# Mutating a minibinder against phosphoribosyl-AMP cyclohydrolase

Target, from Methanococcoides burtonii: MIDLDTLKFDGNGLIGAIAQDNRTGEVLMFAFMNREALEKTIETGIAHYWSRSRQKLWKKGESSGHMQKVHELLIDCDMDAIILKISQEGGACHTGYRSCFYRNIEGDVVGEKVFDPADVY

Starting binder, 87 residues: GPRERRILREIIRRLEGEFEEHVAAVLAQAARGPVTPQQKHDALERLDDQGAELVQEAKARGVDPEGIHRAFYRLQARLARFAEEHQ

Structure prediction before any mutation:
Amino acid sequence: MIDLDTLKFDGNGLIGAIAQDNRTGEVLMFAFMNREALEKTIETGIAHYWSRSRQKLWKKGESSGHMQKVHELLIDCDMDAIILKISQEGGACHTGYRSCFYRNIEGDVVGEKVFDPADVY
Amino acid sequence: GPRERRILREIIRRLEGEFEEHVAAVLAQAARGPVTPQQKHDALERLDDQGAELVQEAKARGVDPEGIHRAFYRLQARLARFAEEHQ
Repeated sequence: MIDLDTLKFDGNGLIGAIAQDNRTGEVLMFAFMNREALEKTIETGIAHYWSRSRQKLWKKGESSGHMQKVHELLIDCDMDAIILKISQEGGACHTGYRSCFYRNIEGDVVGEKVFDPADVY
Repeated sequence: GPRERRILREIIRRLEGEFEEHVAAVLAQAARGPVTPQQKHDALERLDDQGAELVQEAKARGVDPEGIHRAFYRLQARLARFAEEHQ
């Protein structure tokens, strides 16, 4: 394992992280990690992020039970970004889409919605 | 058992109360103009944080959180749809 001190956290102690579907390669979400979130992720194998709006550790999926199991951590060549190769049930997005990148720059919904209220009942 | 079901119902009722507060906040905003994507995101993020705290409480009290997971999933979907309908 690389020395975590070589990672380039920004001026707020954060590094950008992409969650990518380990099976399909789909980019599911982008979030930030601080050192604590990264260490918890490595320790547990479950994705932890840092919520900038809440200023707290965020264990993705804790409420739903659909946690993101981390299969691999990739570090970019500049040491300033991370890819988490993950598996999870359901959608990565709170809005019910598989990916948080479900809307294009024109504003159209182009992503797959993975929950439907009719299917829940 | 009966104790575990009572604790679970108590916790789910609290989660439902949090959901209702978010619905009320969305309605209050909608009276002033369309709910923005950021407002929808913030409400869903807050509900998720509250759900996580309740899952942690259930575990600390020796209760299987599965019922909380299912309730949260349904309430999250409902809040997301409700906020989207007011955008």

Binder helices 2 and 3 face a target site comprising basic R54 and K56, the stretch from E62 to H66, and loop residues including H94, T95 and F115. All structures and effects on binding here are computed predictions, not measurements. Each design is made from the parent, the best binder so far.

## Design 1: E53Y, F72Y

Binder E53 forms a salt bridge with target K56, and F72 rests against target S63 and S64. Carrying E53Y and F72Y, the binder is predicted to be weaker than the parent, which stays.

Y72 keeps the serine contacts, but Y53 finds no stable partner. The lost charge pair is the likelier cost.

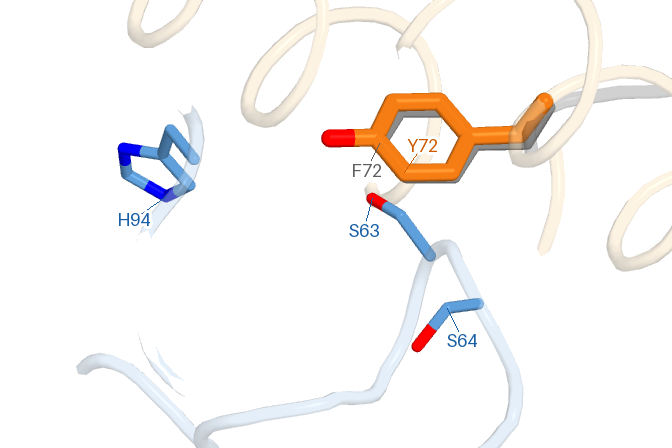
F72Y beside target S63, S64 and H94, with the old side chain gray, the new one orange and target residues blue. These views use one predicted model apiece and draw its polar contacts as dashes; the text follows the consensus of the predictions, so the two can differ.

## Design 2: Q76S, E84D

Consider Q76S and E84D, which shorten side chains that only graze target H94 and K113, respectively. Predicted affinity is lowered, and neither is kept.

S76 hydrogen-bonds to the target H94 backbone, but binder E53 loses target K56 and binder Y73 loses target H66. These indirect losses may outweigh the new bond.

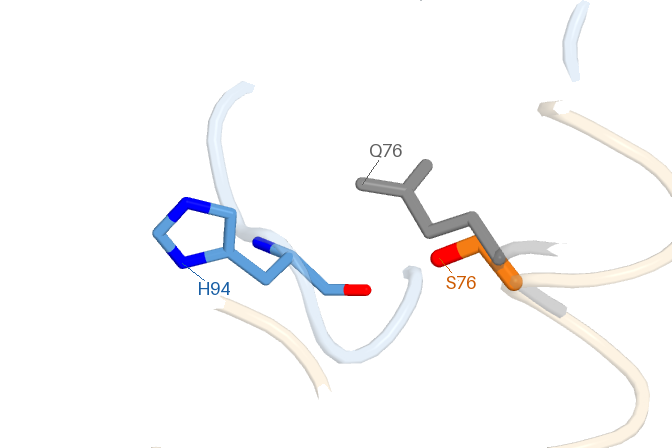
Q76S beside target H94.

## Design 3: E45D, Y73W

Binder E45 hydrogen-bonds to target S53, while Y73 lies against target H66 and F115. Introduce E45D and Y73W, and the result is a decline in modelled binding. The parent stands.

D45 turns to target R54 and H94, and W73 trades target H66 for V120. The original partners may suit better, though the contacts give no clear explanation.

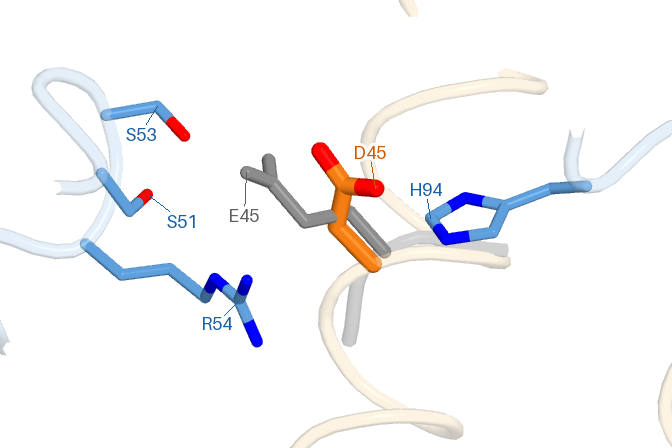
E45D with target S51, S53, R54 and H94.

## Design 4: R46E, A52S, F72Y

Binder R46 sits near the similarly charged target R54, A52 touches target E62 and S63, and F72 meets target S63 and S64. With R46E, A52S and F72Y applied, binding is expected to be maintained. None carries forward.

E46 forms a salt bridge with target R54, and S52 hydrogen-bonds to target E62. Water competes for such polar contacts, which may limit their value.

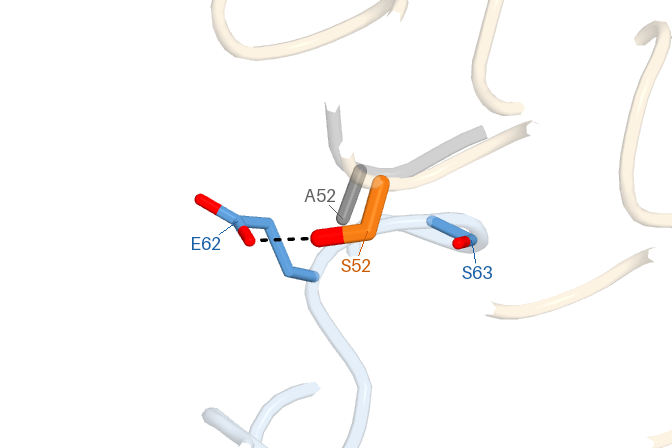
A52S beside target E62 and S63.

## Design 5: P37E

Binder P37, in helix 2, has no lasting target contact. Against the parent, P37E wins on predicted binding, and this design becomes the parent.

E37 forms a salt bridge with target R103. The added charge pair probably explains the gain, although removing proline could also affect the helix.

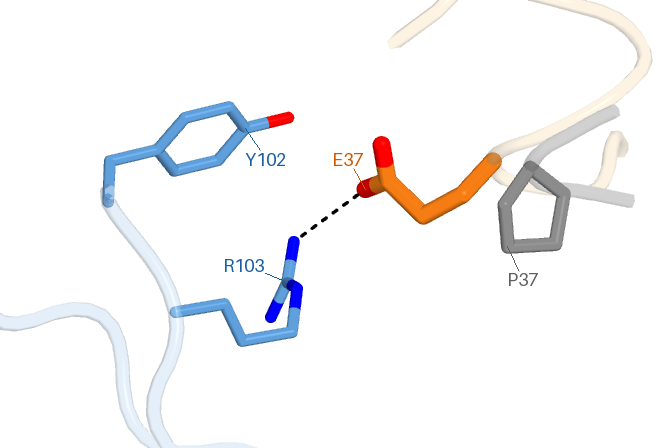
P37E with target Y102 and R103.

## Design 6: Q56I, Q76Y

Binder Q56 hydrogen-bonds to target E62, and Q76 brushes target H94 and F115. Judged against the parent, Q56I with Q76Y confers greatly diminished computed binding. Both are dropped.

I56 still touches target E62, but its side chain cannot hydrogen-bond. Y76 engages target H94, and the binder shifts, separating its L44 from target H94 and T95 and its E37 from target R103. The bulky ring may be displacing helix 2.

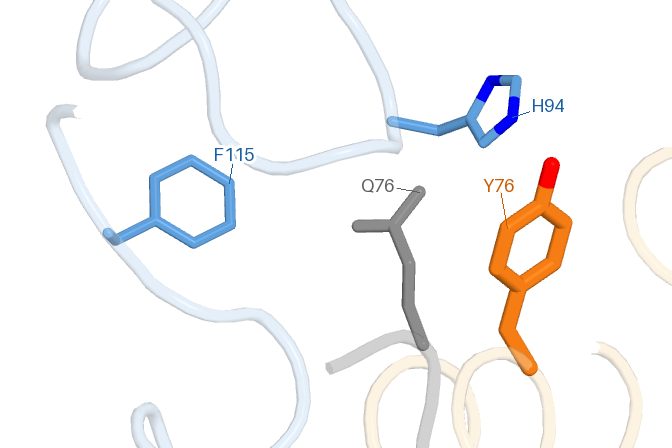
Q76Y with target H94 and F115.

## Design 7: A52K

Binder A52 nestles against target E62, its backbone hydrogen-bonded to target S63. Carrying A52K, the binder is predicted to be far weaker, so alanine stays.

The binder can no longer be placed reliably. Lysine might seem a good partner for target E62, but this close approach probably lacks room for it.

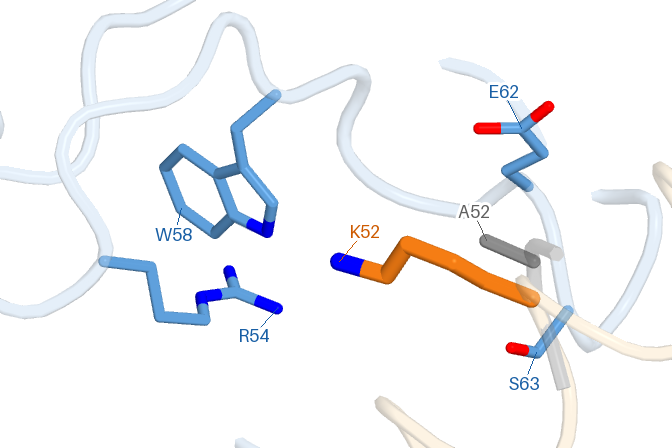
A52K with target R54, W58, E62 and S63.

## Design 8: A52S, E53D, E66K

Consider A52S, E53D and E66K. Binder A52 meets target E62 and S63, E53 pairs with target K56, and E66 has no steady partner. Predicted affinity is essentially neither raised nor lowered, and the parent remains.

S52 adds a hydrogen bond to target S63, and D53 bridges target R54 and K56. Helix 3 loses packing against target F115 and V120, perhaps cancelling those gains.

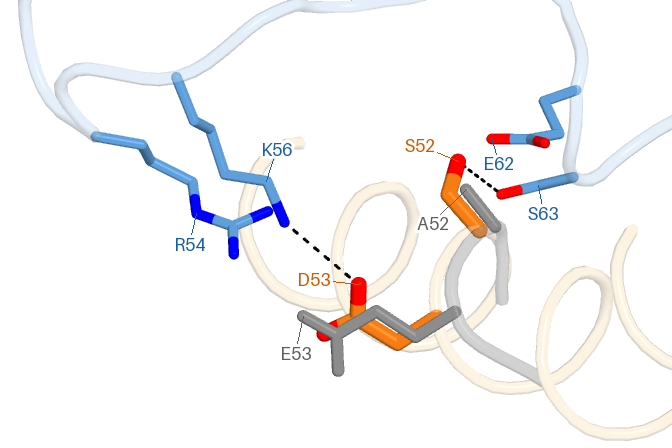
A52S and E53D with target R54, K56, E62 and S63.

## Design 9: E21P, A52S, E84R

Binder E21 makes no stable target contact, A52 adjoins target E62 and S63, and E84 pairs with target K113. Introducing E21P, A52S and E84R brings a steep decline in modelled binding. All are discarded.

R84 reaches target D116 but puts positive charge beside target K113, and binder E37 loses its salt bridge. Proline, lacking a backbone hydrogen-bond donor, may also disrupt helix 1. These causes cannot be separated.

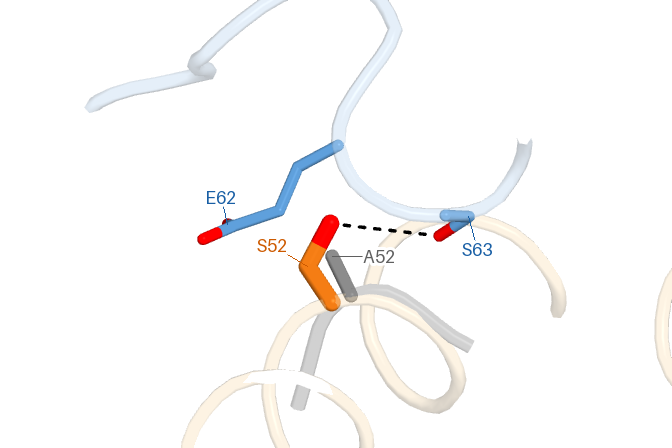
A52S beside target E62 and S63.

## Design 10: F19Y, E37P, D48E

Binder F19 has no regular target partner, E37 pairs with target R103, and D48 hydrogen-bonds to target S63 and H94. With F19Y, E37P and D48E applied, binding is expected to be sharply reduced. The parent is retained.

P37 gives up the salt bridge. E48 reaches target W58 but loses the side-chain bond to target S63, and binder L44 loses its packing. Undoing P37E probably hurts, and the longer acid may add to the cost.

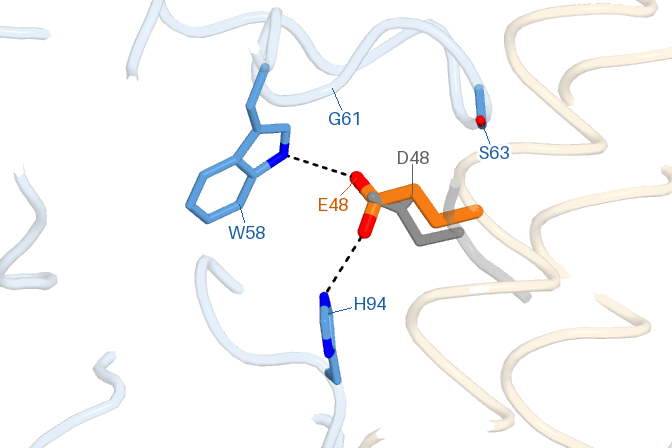
D48E with target W58, G61, S63 and H94.

## Design 11: D42E, K59R, F72Y

Binder D42 lacks a steady contact, binder K59 lies near the target's own K59, and F72 rests on target S63 and S64. Against the parent, the combination of D42E, K59R and F72Y narrowly wins on predicted binding. All carry forward.

R59 remains near the like charge but adds a salt bridge to target E62, a plausible source of the gain. E42 stays unengaged, Y72 packs as before, and binder Q76 gains a bond to the target H94 backbone.

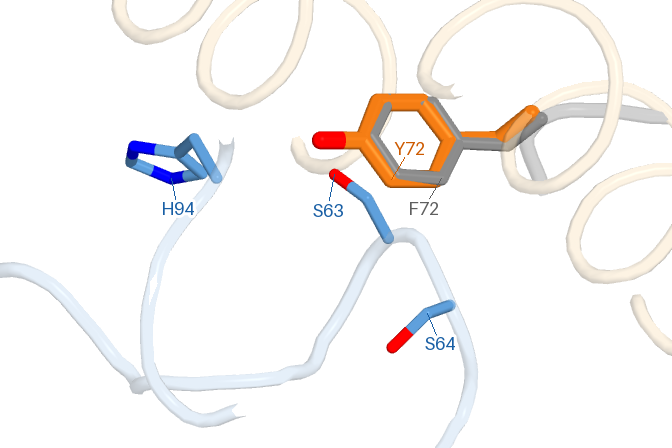
F72Y with target S63, S64 and H94.

## Design 12: G51A, Y73R

Binder G51 scarcely reaches target S63, while Y73 leans on target H66, F115 and V120. Judged against the parent, G51A with Y73R confers slightly improved computed binding, making this the new parent.

A51 packs against target S63. R73 lies along target S64 and H66 and hydrogen-bonds to the S64 backbone. Alanine may fill a small gap and steady its helix, while arginine may suit the polar surface. Either could contribute.

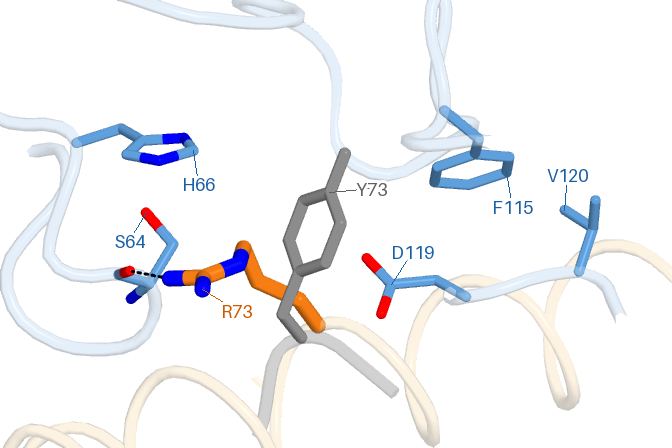
Y73R with target S64, H66, F115, D119 and V120.

## Design 13: K40Q, Y72F

Consider K40Q and Y72F. Binder K40 sits near positive target R103, and Y72 contacts target S63 and S64. Predicted affinity is about unchanged, so the parent stays.

Q40 removes the like-charge pairing and skims target T95, while F72 keeps the serine contacts. Neither that repulsion nor the tyrosine hydroxyl seems decisive.

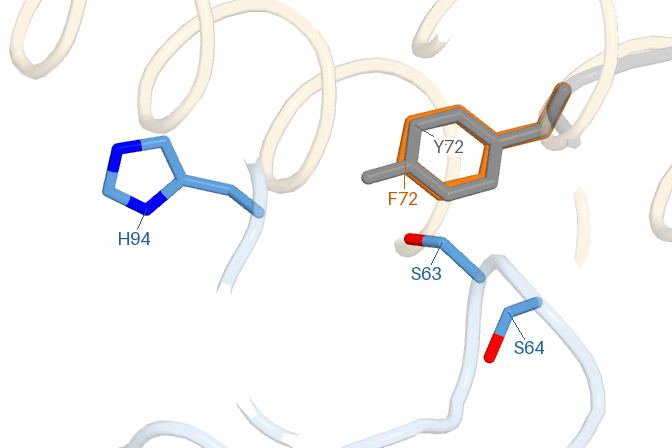
Y72F with target S63, S64 and H94.

## Design 14: D48Q, A52N

Binder D48 bonds to target S63 and H94, and A52 abuts target E62. Introduce D48Q and A52N, and modelled binding declines steeply. Neither is kept.

No dependable bound arrangement emerges. Enlarging residues one helical turn apart probably crowds this tight spot, and losing the acid's charge may matter too.

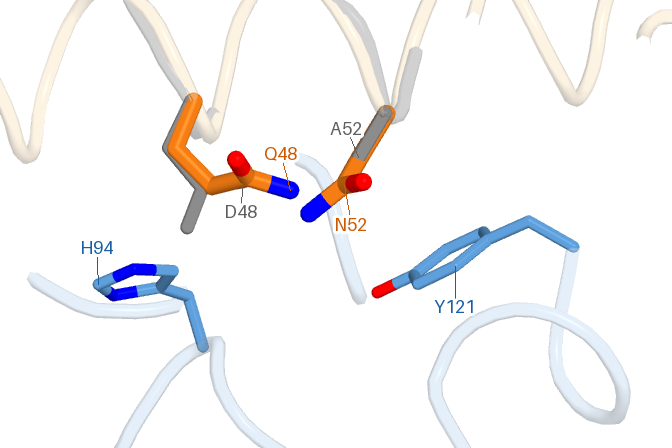
D48Q and A52N with target H94 and Y121, the old binder overlaid on the new pose.

## Design 15: R59E, R73Y

Binder R59 pairs with target E62, and R73 bonds to the target S64 backbone. With R59E and R73Y applied, binding is expected to be greatly reduced. The parent stands.

E59 now faces target E62 with like charge. Y73 keeps the packing but swaps the backbone bond for one to target H66. Since earlier parents carry Y73, the charge reversal is the likelier cause.

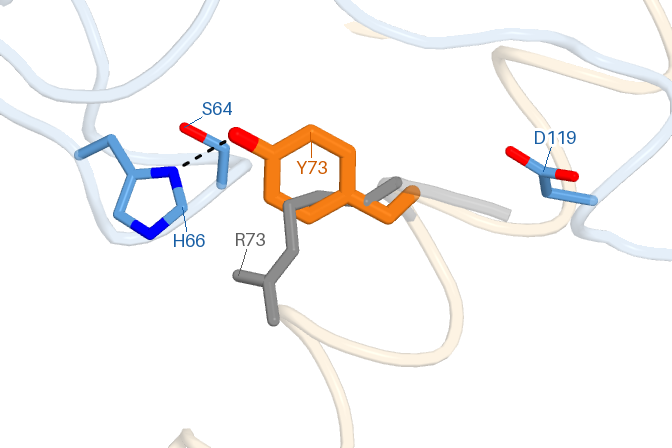
R73Y with target S64, H66 and D119.

## What this target wants

Design 12 is the best overall, with a confidently modelled interface and far better predicted binding than the start. It carries P37E, D42E, G51A, K59R, F72Y and Y73R.

Final sequence: GPRERRILREIIRRLEGEFEEHVAAVLAQAARGPVTEQQKHEALERLDDQAAELVQEARARGVDPEGIHRAYRRLQARLARFAEEHQ

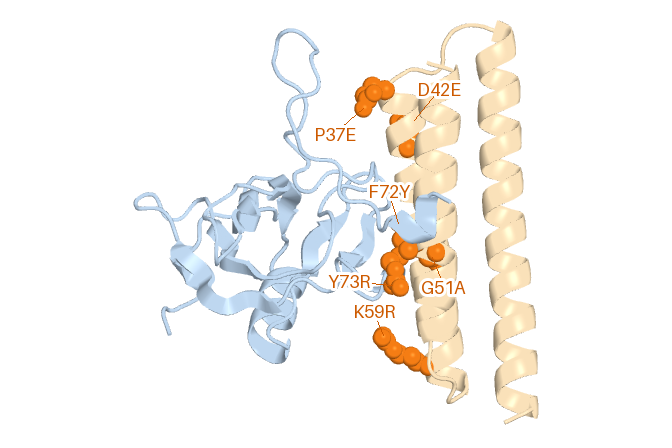
The final complex, with the target pale blue, the binder pale orange and mutated side chains as orange spheres.

Along helix 2, the predictions favor matched charges: glutamate at 37 for target R103, acids at 49 and 53 for target R54 and K56, and arginine at 59 for target E62. Only the gain at 37 is isolated by a single mutation. Among these charges, they favor leucine at 44 against target H94 and T95, aspartate at 48 bonding to target S63 and H94, small residues at 51 and 52, and glutamine at 56 bonding to target E62.

On helix 3, the favored design sets H69, an aromatic residue at 72 and R73 against the target's E62–H66 stretch. Binder Q76, A77 and A80 cover target F115, and E84 pairs with target K113. Positions 44, 49, 69, 77 and 80 are never varied, so their roles rest on modelled contacts alone.

The predictions argue against a long side chain at 52 and, less directly, against enlarging 48 or 76, reversing charge at 59 or 84, and placing proline within a helix. They tend not to reward new contacts that come at the expense of existing ones.